The target is the CdiI immunity protein domain-containing protein from Catenulispora sp.

Target sequence: MNDTLSKFIGLYLRYELADDYIGNDRTAKAFDDANDGALKAGFEHLLATRELTREAYLELTDVEFPTEDALYEYLQAAYSYMYEGSGTWPALPADI

Starting nanobody, numbered sequentially along the chain: QVQLVESGGGLVQAGDSLRLSCAASGLGDGPLFMGWFRQAPGREREFVASIARSGITFYGTDSVKGRFAISRDNAKNTMYLQMNSLKPEDTAVYYCAALARVRPGTLTLYWGQGTQVTVSS

All structures and binding outcomes here are computed, not measured.

Q: What happens when the binder's CDR3 changes from Leu109 to Glu?

A: The variant is a far poorer predicted binder. Leu109 rests against the target's helical Ala48, whereas the Glu variant has no reliable pose. Alanine's methyl group offers nothing to a charge, which may explain the loss.

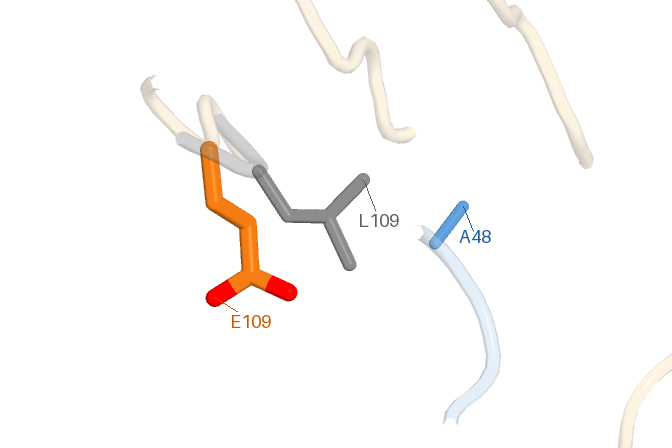
Leu109 to Glu overlaid on the earlier pose near Ala48, with the old side chain gray, the new one orange and target residues blue. Each close-up shows one of several predicted models, with close polar atoms joined by dashes; only those that persist from model to model count as bonds in the text.

Q: How does Phe58 to Lys in CDR2 fare?

A: Binding becomes much less likely, by the model. Phe58 covers the target's Asn2, Ala41, Gly42 and His45. A flexible, charged lysine probably cannot replace a flat ring over such small helix residues, and no dependable complex emerges.

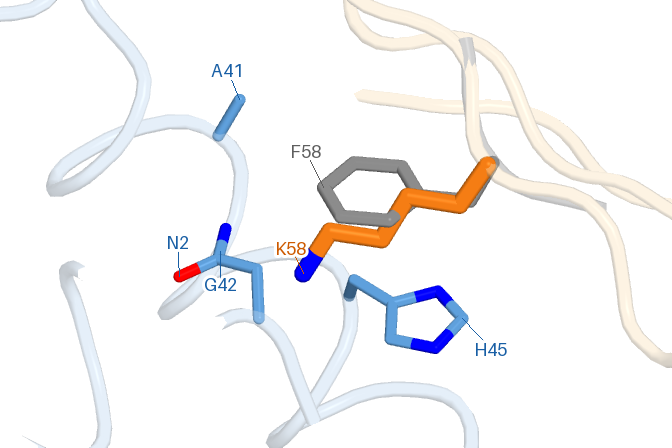
Phe58 to Lys on the earlier pose, with target Asn2, Ala41, Gly42 and His45.

Q: What about Leu32 to Asp in CDR1 with Leu99 to Ser in CDR3?

A: Predicted binding is far poorer, and the placement uncertain. Both leucines lie against the target's Glu44. The pair removes nonpolar surface and brings an acid near an acid, but either substitution could be responsible.

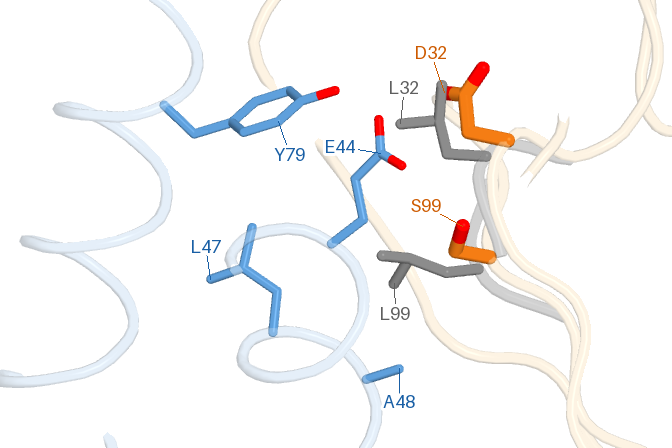
Leu32 to Asp and Leu99 to Ser on the earlier pose, with target Glu44, Leu47, Ala48 and Tyr79.

Q: And Leu99 to Phe on its own?

A: This is a much poorer predicted binder, which the model cannot dock with confidence. Phenylalanine is still hydrophobic, so the space beside the target's Glu44 may depend on leucine's size and shape.

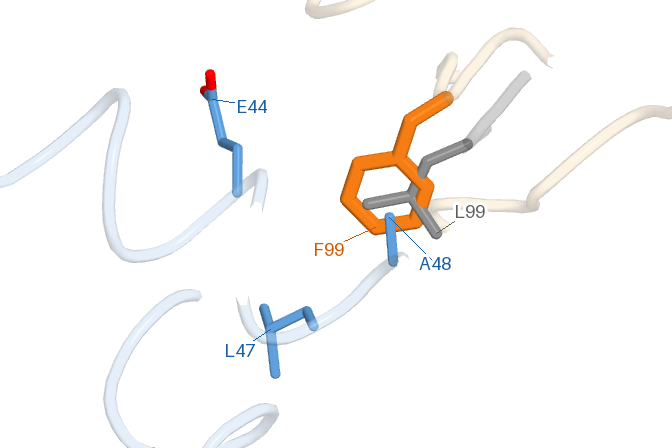
Leu99 to Phe, with target Glu44, Leu47 and Ala48.

Q: What does Phe33 to Gly do in CDR1?

A: By the model, the variant is far less likely to bind. Phe33 spans the target's Glu44, His45 and Ala48. Removing the side chain presumably leaves a cavity and loosens the loop, and no clear pose remains.

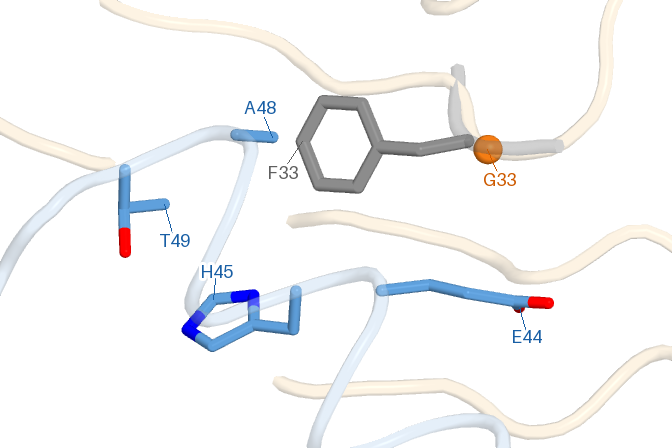
Phe33 to Gly on the earlier pose, with target Glu44, His45, Ala48 and Thr49.

Q: What follows from Ser50 to Pro in CDR2 with Leu109 to Ala?

A: The result is a far poorer predicted binder with no settled orientation. Proline lacks the hydroxyl that lets Ser50 hydrogen-bond to the target's His45, and alanine has less reach toward the target's Ala48. Their effects cannot be separated.

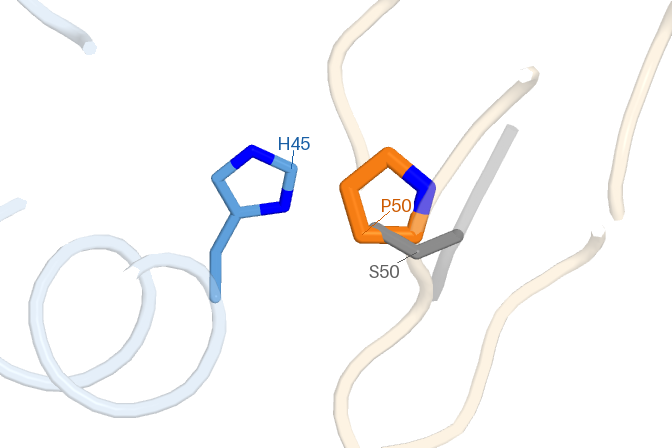
Ser50 to Pro on the earlier pose, with target His45.

Q: How do Thr106 to Leu and Thr108 to Arg, both in CDR3, perform?

A: They give a better predicted binder, which becomes the current lead. Position 106 only grazes the target's Gln76 before and after, position 108 makes no lasting contact, and the binder's Phe58 loses touch with the target's Asn2. These contacts do not explain the gain.

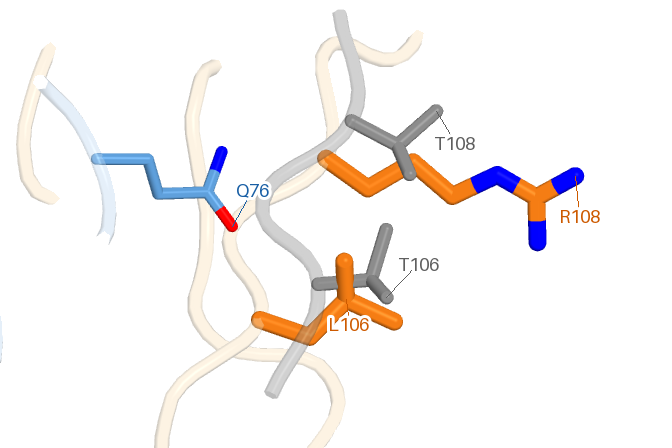
Thr106 to Leu and Thr108 to Arg, with target Gln76.

Q: What comes of Phe33 to Leu?

A: The variant is more likely to bind, by the model, and takes over as the current lead. Leu33 keeps the target's Glu44 and His45 but gives up Ala48, while the binder's Phe58 regains the target's Asn2. A smaller hydrophobic side chain may fit the helix better while still filling the space glycine would leave empty.

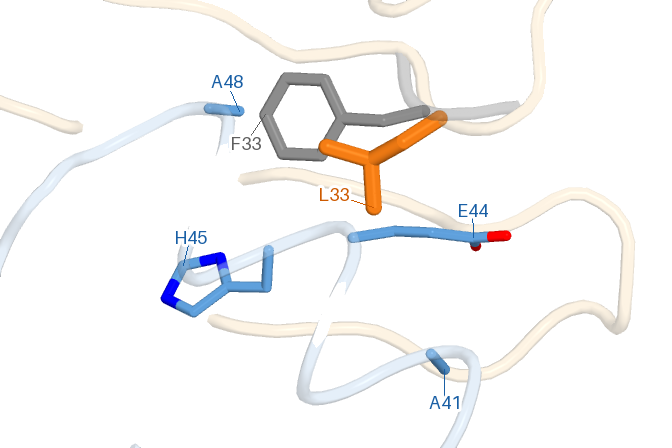
Phe33 to Leu, with target Ala41, Glu44, His45 and Ala48.

Q: What if Leu33 to Asp is combined with Pro104 to Ile in CDR3?

A: Predicted binding is much poorer, with no trustworthy pose. Aspartate puts a negative charge where leucine meets the target's Glu44 and His45, a plausible source of repulsion. Pro104 only brushes the target's Ser86, but this round cannot apportion the loss.

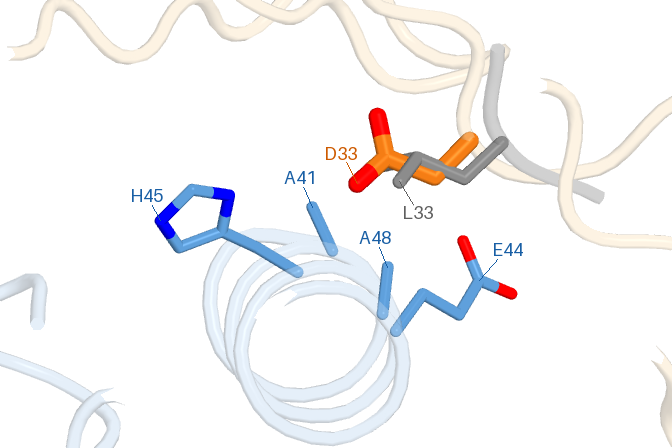
Leu33 to Asp, with target Ala41, Glu44, His45 and Ala48.

Q: How about Leu33 to Asn with Leu106 to Thr?

A: The model finds binding far less likely and cannot place the binder reliably. Leu106 only skims the target's Gln76 and Ser80, and threonine there was compatible with the starting pose. Suspicion therefore falls on Asn33: even an uncharged polar group may be a poor replacement for leucine against the target's Glu44 and His45.

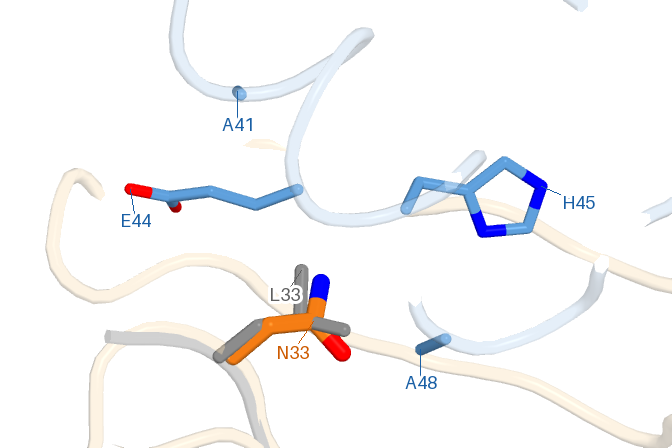
Leu33 to Asn, with target Ala41, Glu44, His45 and Ala48.

Q: What is the effect of Phe58 to Ile?

A: It yields a far poorer predicted binder whose position is unresolved. Since both isoleucine and lysine do badly here, the target's Ala41, Gly42 and His45 seem to call for a broad ring, beyond hydrophobicity alone.

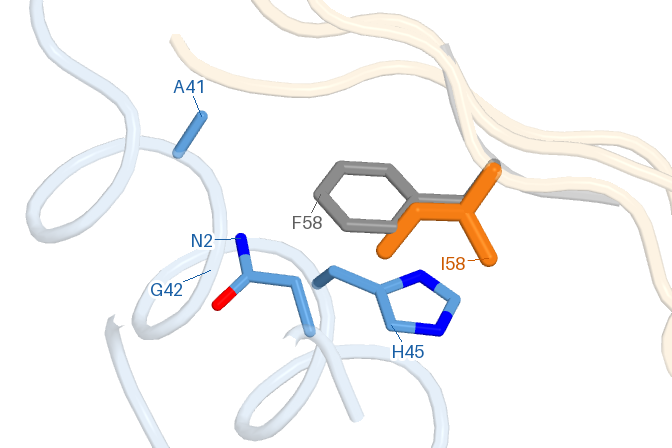
Phe58 to Ile on the earlier pose, with target Asn2, Ala41, Gly42 and His45.

Q: How does Pro31 to Val in CDR1 fare alongside Pro104 to Ile?

A: This pair makes a better predicted binder and is carried forward as the current lead. Position 31 has no regular target contact either way, but Ile104 now lies against the target's Glu84 and Ser86, where a helix gives way to a loop. The backbone hydrogen bond to the target's Gln76 shifts from the binder's Leu107 to Gly105. The added packing may help, though neither substitution is isolated. Ile104 being tolerated also points to Asp33 as the problem in their shared round.

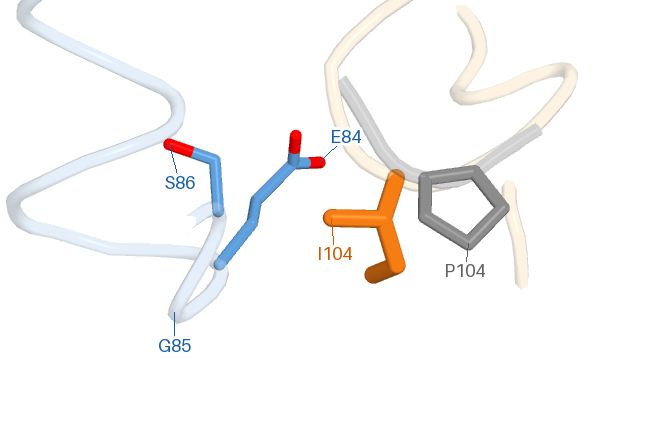
Pro104 to Ile, with target Glu84, Gly85 and Ser86.

Q: What do Leu99 to Ser and Gly105 to Ile do together in CDR3?

A: Binding is much less likely, by the model, and the pose is uncertain. Serine offers the target's Glu44 less packing than leucine, while bulky isoleucine could disturb the backbone shape that lets Gly105 bond to the target's Gln76. Either might account for the loss.

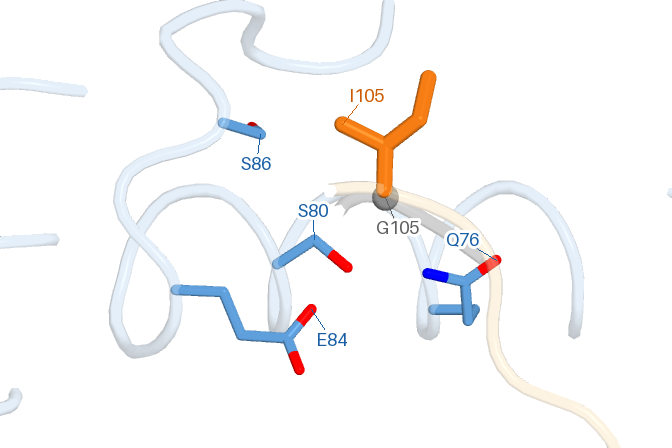
Gly105 to Ile on the earlier pose, with target Gln76, Ser80, Glu84 and Ser86.

Q: What happens with Gly55 to Gln in CDR2?

A: Predicted binding is about the same, so the current lead stays. Neither residue engages the target consistently, which probably explains the tolerance.

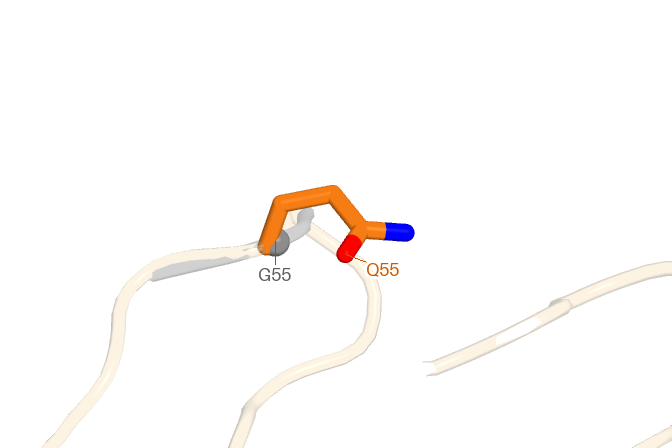
Gly55 to Gln, with no target residue close enough to draw.

Q: What about Gly30 to Ser in CDR1 with Arg53 to Ser in CDR2?

A: The variant is about as likely to bind, by the model, and is not kept. Position 30 makes no stable contact before or after. Unlike Arg53, Ser53 hydrogen-bonds to the target's Glu44, including through backbone, while the binder's Ile56 loses the target's Gly37. New hydrogen bonds need not bring a net gain, perhaps because they replace bonds to water.

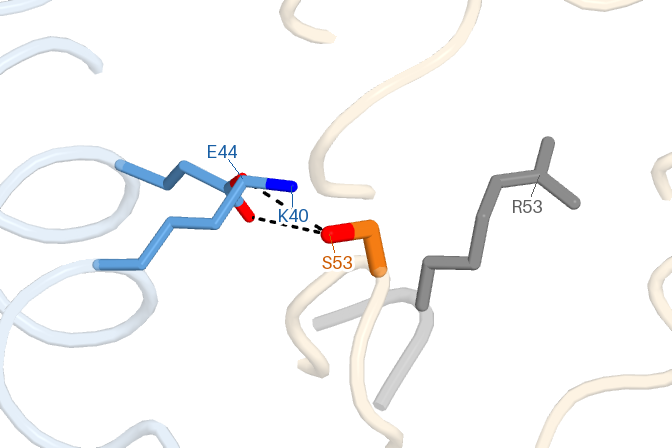
Arg53 to Ser, with target Lys40 and Glu44.

Q: And Ser50 to Leu with Ala52 to Val, both in CDR2?

A: A far poorer predicted binder results, without a convincing pose. Leucine cannot reproduce Ser50's hydrogen bond to the target's His45, and valine adds bulk where Ala52 meets the target's Ala41. Crowding at either position is plausible.

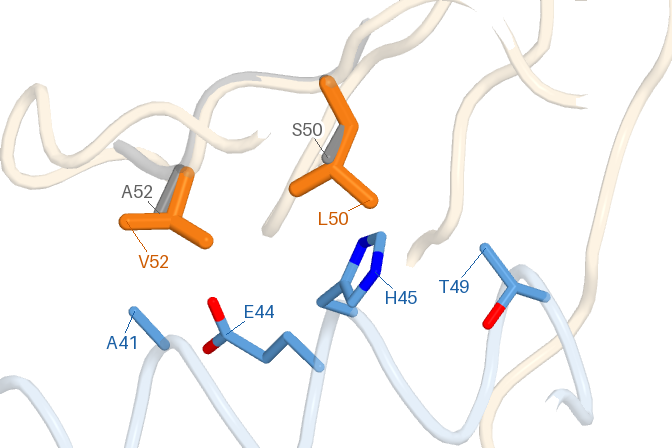
Ser50 to Leu and Ala52 to Val on the earlier pose, with target Ala41, Glu44, His45 and Thr49.

Q: What does Gly30 to Ser do alone?

A: Predicted binding is essentially unchanged, and the current lead stands. Serine, like glycine, makes no persistent target contact. This suggests that Arg53 to Ser was also roughly neutral in the earlier pairing.

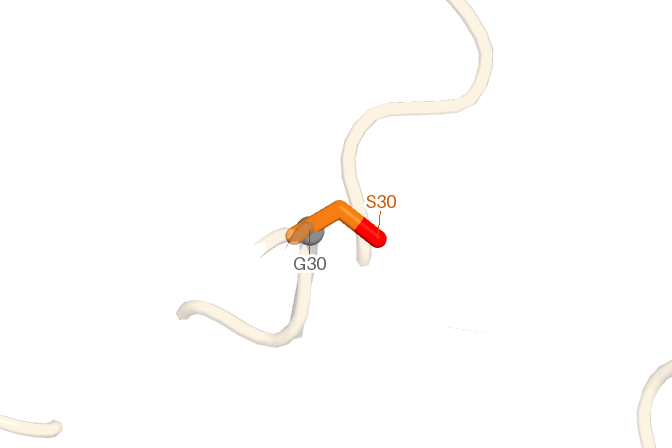
Gly30 to Ser, with no target residue close enough to draw.

The best design carries Pro31 to Val, Phe33 to Leu, Pro104 to Ile, Thr106 to Leu and Thr108 to Arg. It is a far better predicted binder than the start, with a confidently modelled interface.

Final sequence: QVQLVESGGGLVQAGDSLRLSCAASGLGDGVLLMGWFRQAPGREREFVASIARSGITFYGTDSVKGRFAISRDNAKNTMYLQMNSLKPEDTAVYYCAALARVRIGLLRLYWGQGTQVTVSS

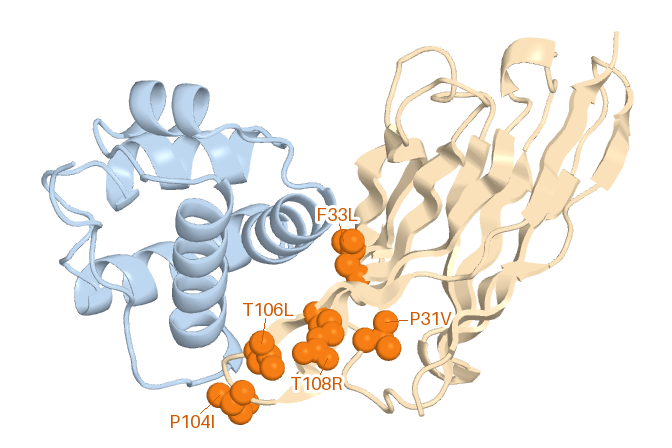
The final complex, with the target pale blue, the binder pale orange and side chains that differ from the start as orange spheres.

Against the target helix running from Ala38 to Thr49, the predictions favor closely fitted, mostly nonpolar side chains. The binder's Phe58 supplies a ring over Ala41, Gly42 and His45, and leucines at binder positions 32, 33, 99 and 109 cover Glu44, His45 and Ala48. The small binder residues Ser50 and Ala52 provide a hydrogen bond to His45 and a close fit to Ala41. The binder's Ile56 and framework Phe37 and Phe47 complete this surface.

On the neighboring target patch, the favored CDR3 has Arg101 forming a salt bridge with Glu84, Ile104 against Glu84 and Ser86, the Gly105 backbone bonded to Gln76, and Leu107 on Gln76 and Tyr79.

The predictions argue against replacing the binder's ring at 58 with lysine or isoleucine, putting phenylalanine at 99, glycine at 33 or a charge like glutamate at 109. Polar residues at 32, 33 or 99 and larger ones at 50, 52 or 105 also look risky, although they appear only in pairs of substitutions. Binder positions 30, 53 and 55 tolerate the changes tried, without predicted benefit.